Editing a minibinder against a DUF559 domain-containing protein

The target was a DUF559 domain-containing protein from Propionibacterium freudenreichii.

Target sequence: MTLPGVESALESRYVRNVVRDHGLPEGERQVWLGRTRVDCLIPEYGLIIELDGRAHHEHRRFRDMGRDNANLVDRGLVTLRYGWHDVATRPCSVARQLASILHRRGWDGSPRPCKRCRQPGPQLH

Starting binder: SSRNRVYRVPARGASLRQLRRQQRRMIRENAPNERATVEFTRPRTGRTLPVELTPRQFARYVRRIARRRRRRRRRQ

In silico complex, binder last:
Amino acid sequence: MTLPGVESALESRYVRNVVRDHGLPEGERQVWLGRTRVDCLIPEYGLIIELDGRAHHEHRRFRDMGRDNANLVDRGLVTLRYGWHDVATRPCSVARQLASILHRRGWDGSPRPCKRCRQPGPQLH
Amino acid sequence: SSRNRVYRVPARGASLRQLRRQQRRMIRENAPNERATVEFTRPRTGRTLPVELTPRQFARYVRRIARRRRRRRRRQ
């Protein structure tokens, strides 16, 4: 179970640190697809972004897999799942992965480097 | 009462005129927090993607598309 403020913080961190900091399409947040609600939908590129809270639940993983498969088969939507670790500690890596997927689906933009991308050390831009 | 109206837009390539026309319809026909069905049509596959959005959510979508198109035009 996720505390009420944790999901909001994760979404805010995703939007700021992955999307806006790297110039990626934002999509629409908290939208309904039939009887289920998804965290983010990028309709132009057929992508669902699900932001998994901090809870470690194996049974939720199987339920999520079934829902993701149904969205793919029935709606043609690919689901990308990111957790707190991904968004909080590796936002640049997440942004690079997301940009690559967007490009394969017809996005004609380019991701921009954020402040973290320009820090001293290995340059993996 | 159940809402049966559907607002159809292309998933990509919709003109701002098309989007704003559907936005005005939605505002006229729905309460501000009432979910309505927006069908995004994908040109490559012909598939429709029904999404439940409120008029406020769809307005935000339209503004985002308009901003993206303004940025693209400035860079040309």

All structures and changes in binding were predicted by computation, and none was checked experimentally.

1. The starting binder, the first reference, received R35Y, L49V and R68T. Its loop residue R35 had rested on target W32, strand residue L49 on target R75 and L77, and helix residue R68 had paired with target E44. In simulations, the variant was predicted to bind far less favorably than the reference. No reliable pose emerged, so the contacts offered no explanation.

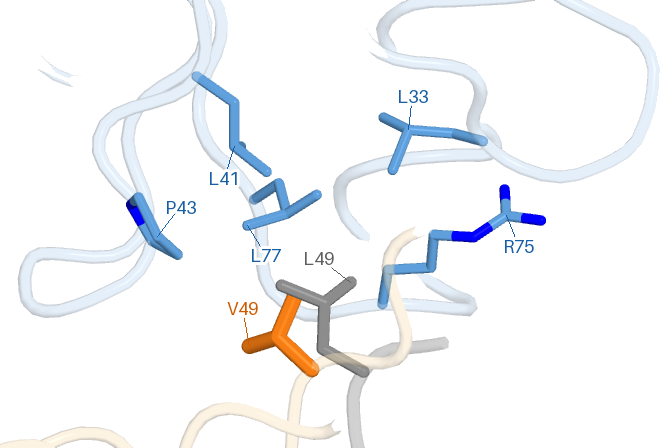
L49V near target L33, L41, P43, R75 and L77, with the old side chain gray, the new one orange and target residues blue. Throughout, dashed lines are the polar contacts of just the one model drawn; some don't hold up in repeat predictions, and the text doesn't count them.

2. This step combined R12I, L49F and E52Q. Loop residue R12 had touched target E44 and Y45 and hydrogen-bonded to the R105 and G106 backbone; strand residue E52 had packed and paired backbones with target W32. The edits yielded a looser predicted binder. F49 added target P43 and Q52 bonded to the target G34 backbone, but I12 only grazed target E44. Losing arginine's reach and hydrogen bonds may have outweighed the gains.

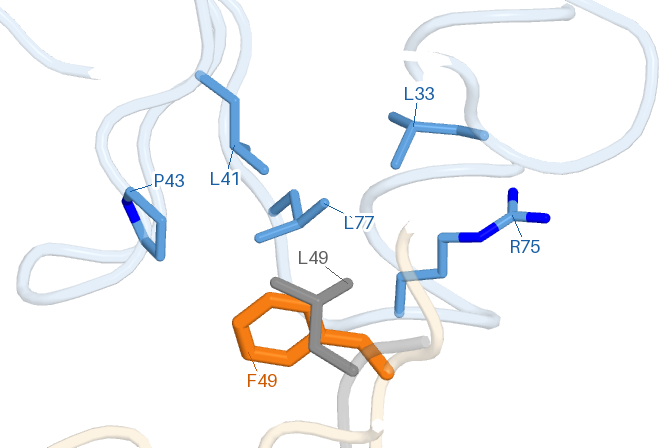
L49F beside target P43, R75 and L77.

3. R12Y, R42V and R64S replaced arginines. Besides R12's loop contacts, strand residue R42 had bonded to the target G76 backbone, and helix residue R64 had engaged target E26, G27 and E28. The predicted affinity trailed the reference's by a wide margin. Y12 and S64 held no steady contact, and V42 merely brushed the target. Removing R64's salt bridge to that acidic loop plausibly contributed.

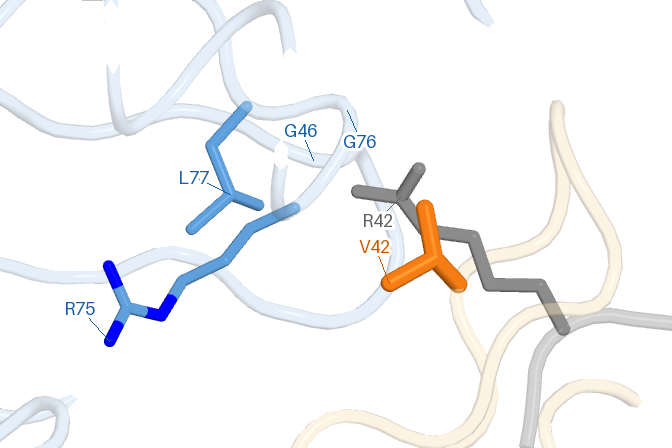
R42V beside target R75, G76 and L77.

4. R12K altered the loop by target E44 and Y45, and F40V shrank a strand residue lying on target P43. The modelled complex was less favorable than the reference. V40 still touched target P43, but K12 lost its hold, as did binder Q57 on target Q30 and binder Y61 on target E28. Positive charge alone apparently did not reproduce arginine's contacts.

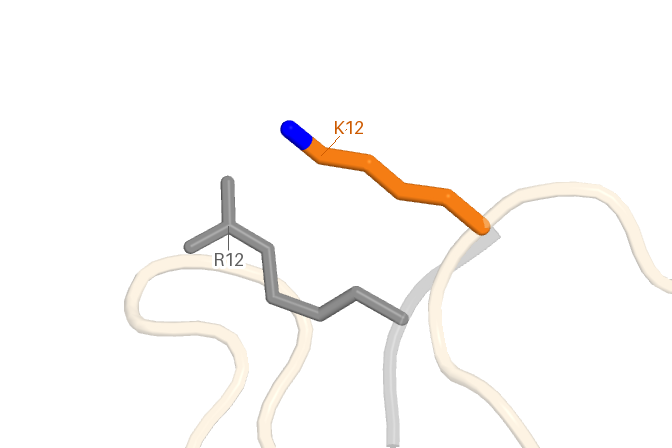
R12K, with the old binder laid onto the new pose and no target residue close enough to draw.

5. R12L came with R60K, at a helix position that had only skimmed target E28. The pair gave a much looser predicted binder. L12 still packed on target E44 and Y45 but could not donate side-chain hydrogen bonds, and K60 made no lasting contact. The lost bonds to the target backbone were a possible cause.

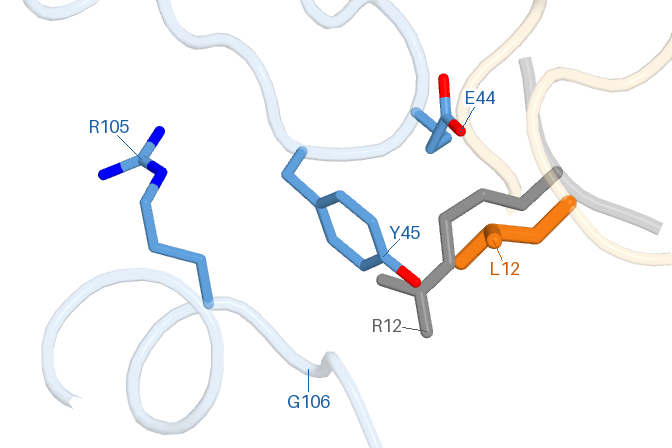
R12L with target E44, Y45, R105 and G106.

6. L49M, E52W and R60N changed residues facing target R75 and L77, W32, and E28, respectively. Computed affinity fell far below the reference's. The complex had no dependable pose, leaving open whether flexible methionine, bulky tryptophan or shorter asparagine was responsible.

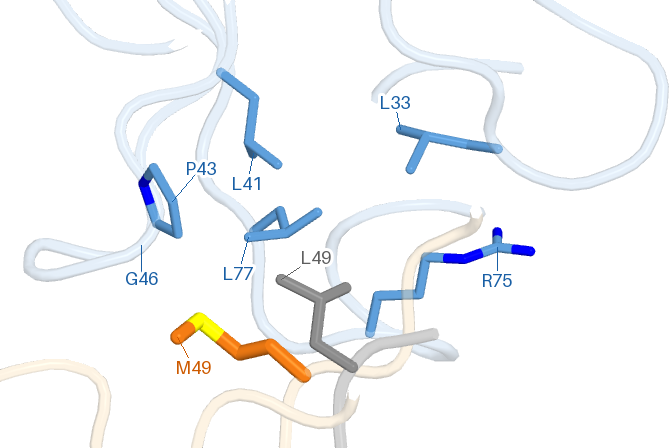
L49M among target L33, L41, P43, R75 and L77.

7. R42G and P50G put glycines into neighboring strands, where R42 had bonded to target G76 and P50 had lightly touched target L33. Simulated binding was far less favorable. G42 lost contact, while G50 still grazed target L33. Glycine frees the backbone, so the sheet may have become less rigid.

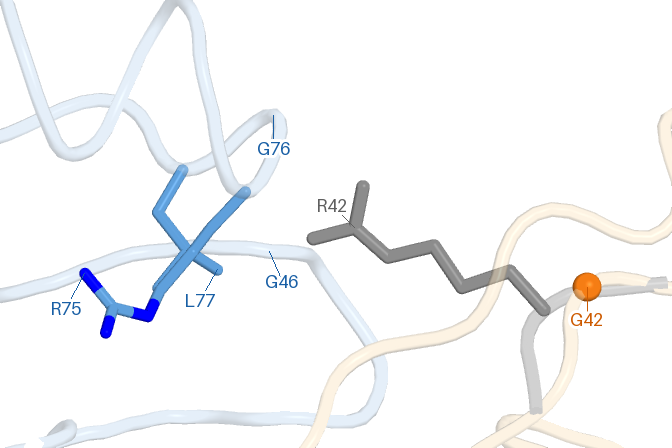
R42G near target G46, R75, G76 and L77.

8. L49Y enlarged the residue on target R75 and L77, and R68F replaced the partner of target E44. The result was a looser binder in the model. Y49 added packing and a hydrogen bond to the backbone at target P43, whereas F68 only brushed target W107 and D108. Binder R12 and Y61 also lost contacts, suggesting that the larger rings unsettled the surrounding fit.

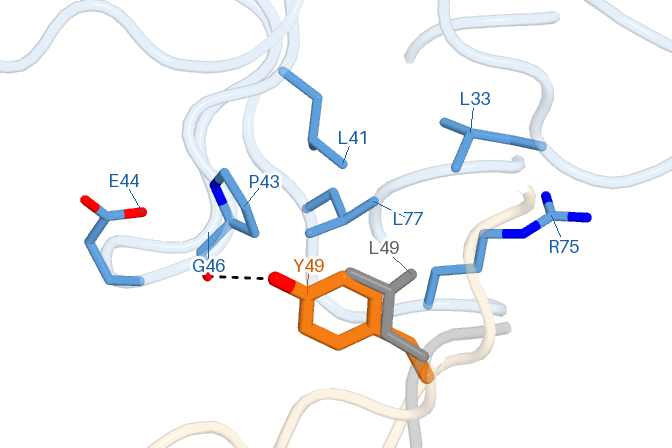
L49Y with target P43, R75 and L77.

9. P50F changed the residue skirting target L33, and R64Y the one gripping target E26, G27 and E28. Predicted affinity dropped far behind the reference's, and no trustworthy pose was found. As in step 3, position 64 had lost its charge, a plausible but unisolated cause.

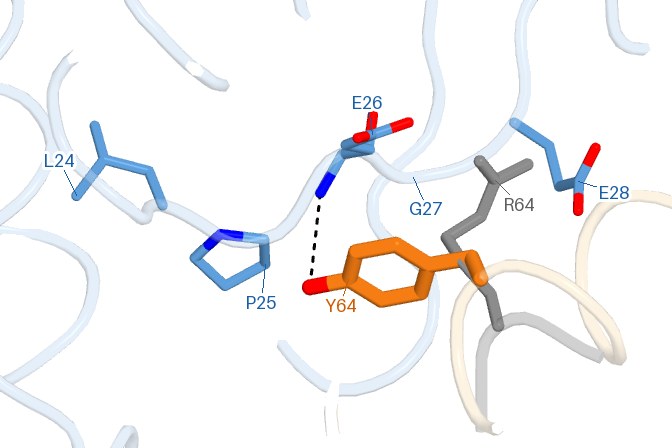
R64Y beside target E26, G27 and E28.

10. R12A truncated the arginine on target E44 and Y45, while L53K changed a strand residue packed on target V31. This variant was computed to bind much less favorably. Its placement was too uncertain to interpret, although a charged lysine would generally suit a valine neighbor poorly.

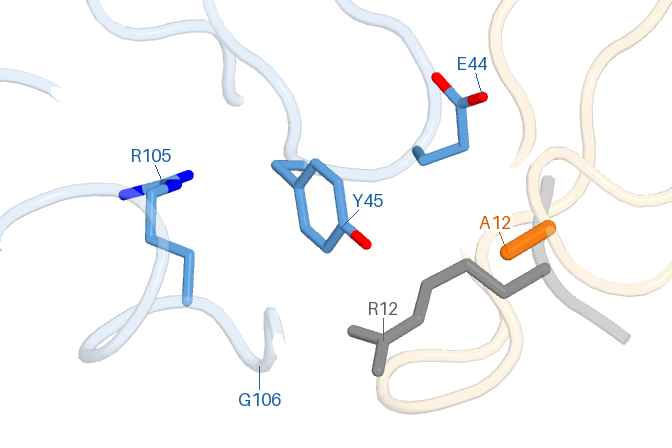
R12A with target E44, Y45, R105 and G106.

11. E52Q, at target W32, joined the helix edits Y61W and I65R. Y61 had packed on target E28, and I65 had grazed target E44. Together they produced a looser predicted binder. Q52 again bonded to target G34, and W61 contacted target E28 and hydrogen-bonded to E44. However, R65 found no steady partner and binder R12 lost contacts, perhaps because another arginine disturbed an already positive helix.

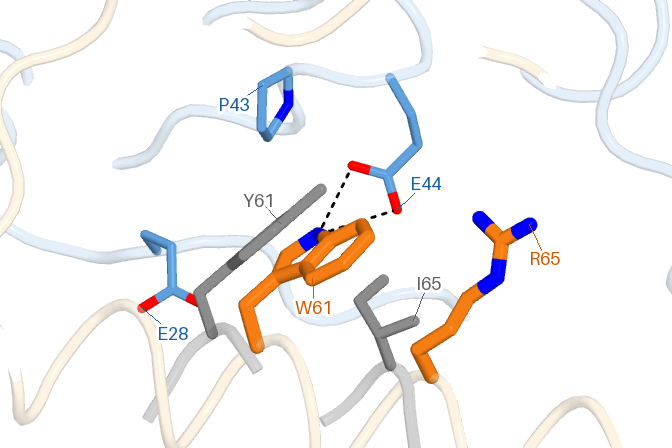
Y61W and I65R with target E28, P43 and E44.

12. E52M changed the residue paired with target W32, and R60W the one at the edge of target E28. The expected affinity trailed the reference's badly. With no credible pose, the cause stayed unclear, though step 6 had also made position 52 hydrophobic and removed R60's charge.

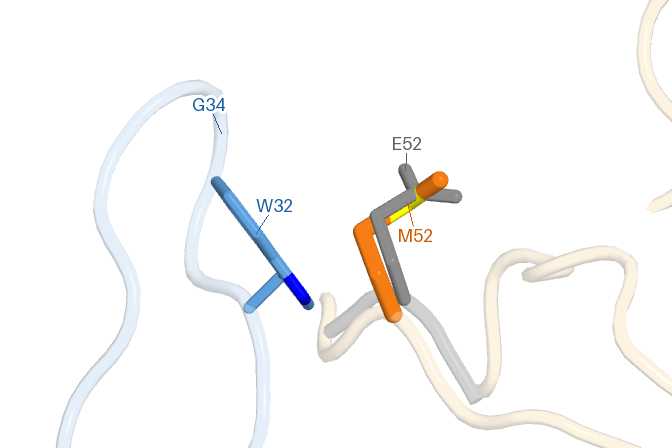
E52M beside target W32 and G34.

13. R42E reversed the charge of the residue bonded to target G76, and R72A removed the helix side chain paired with target D108. Modelled binding was less favorable than the reference's. Neither new residue kept a steady contact, so the lost hydrogen bond, the lost salt bridge or both probably mattered.

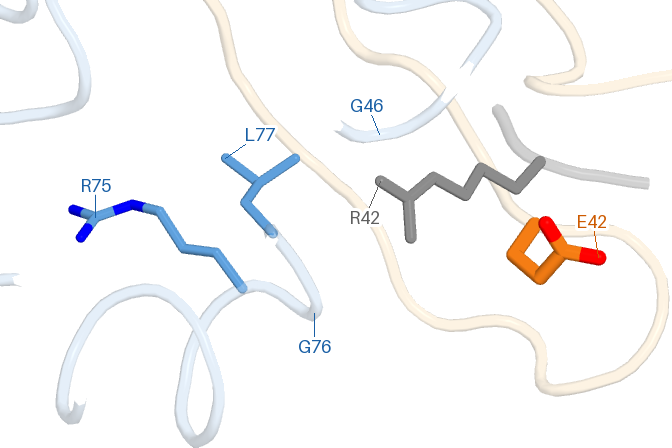
R42E near target G46, R75, G76 and L77.

14. E52Q and Y61W were applied together, at the residues touching target W32 and E28. They yielded a tighter predicted binder, which became the reference. Q52 kept its hold on target W32 and used its amide, a donor that glutamate lacks, to reach the G34 backbone. W61 packed on target P43 and hydrogen-bonded to E44, while binder Q57 settled against target E28. Neither edit could be credited alone, but the comparison singled out I65R as the liability in step 11.

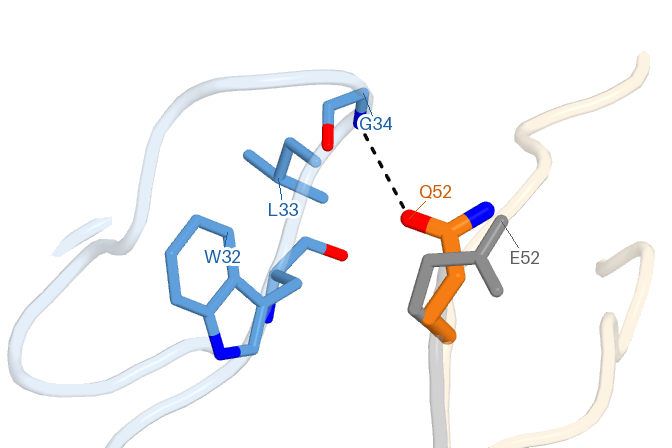
E52Q with target W32, L33 and G34.

15. A11L, L53Y and I65H came next. Loop residue A11 had barely reached target P43 and E44, L53 had packed on target V31, and I65 had grazed target E44. Predicted affinity exceeded the reference's, and all three edits were carried forward. L11 packed on target P43 and E44, Y53 spanned target V31 and E28, and H65 made no steady contact. Binder R75 also bonded to the target D108 backbone. The broader packing probably outweighed the contacts that binder R12 gave up.

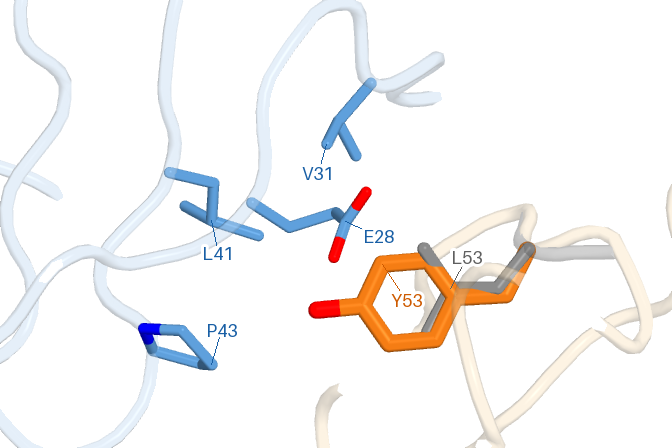
L53Y with target E28, V31, L41 and P43.

16. Q18S, R68A and R74A shortened helix side chains. Only R68 had held the target, through packing and a salt bridge at E44. The variant was predicted to bind more favorably and became the reference. None of the new residues made steady contact, but binder R75 gained a salt bridge to target D108. The contacts did not fully explain the gain; less crowding of positive charge may have helped.

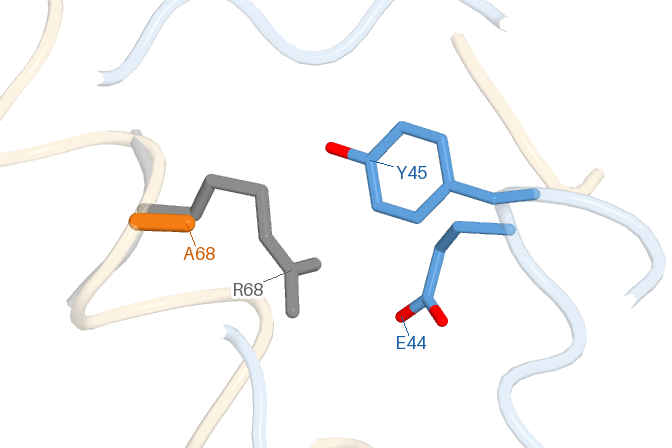
R68A near target E44 and Y45.

The best design came from step 16 and carried A11L, Q18S, E52Q, L53Y, Y61W, I65H, R68A and R74A. It was predicted to bind far better than the start, with a confidently modelled interface.

Final binder: SSRNRVYRVPLRGASLRSLRRQQRRMIRENAPNERATVEFTRPRTGRTLPVQYTPRQFARWVRRHARARRRRRARQ

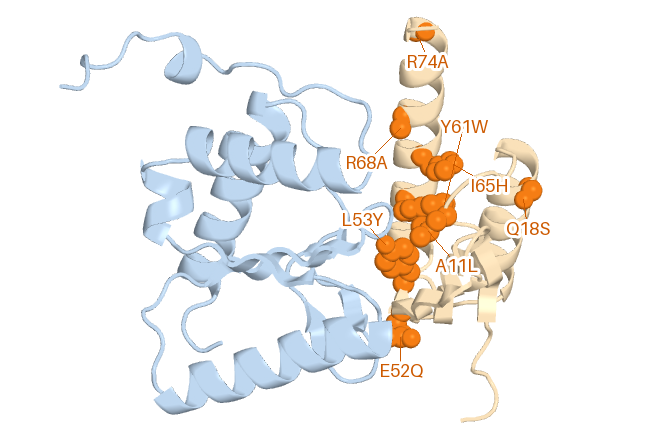
The final complex, with the target pale blue, the binder pale orange and the changed side chains as orange spheres.

The predictions favored a binder strand paired with target W32, with polar Q52 also reaching target G34. Around it they favored hydrophobic packing: binder V51 on target L33 and L41, L49 on target P43, R75 and L77, and F40 and L11 on target P43. Aromatics that could also hydrogen-bond suited positions 53 and 61, beside target V31, E28 and E44. Along the helix, Q57 bonded to the target backbone, R60 and R64 met the acidic E26–E28 loop, and binder R72 and R75 met target D108.

The predictions argued against arginine at binder position 65 and, less directly because edits came in groups, against glycines in the sheet, hydrophobic residues at 52, lysine at 53, and replacing L49 or R64. Every variant replacing R12 or R42 also fared worse, although neither held a steady contact in the final model. R68's salt bridge, by contrast, appeared dispensable in the final design.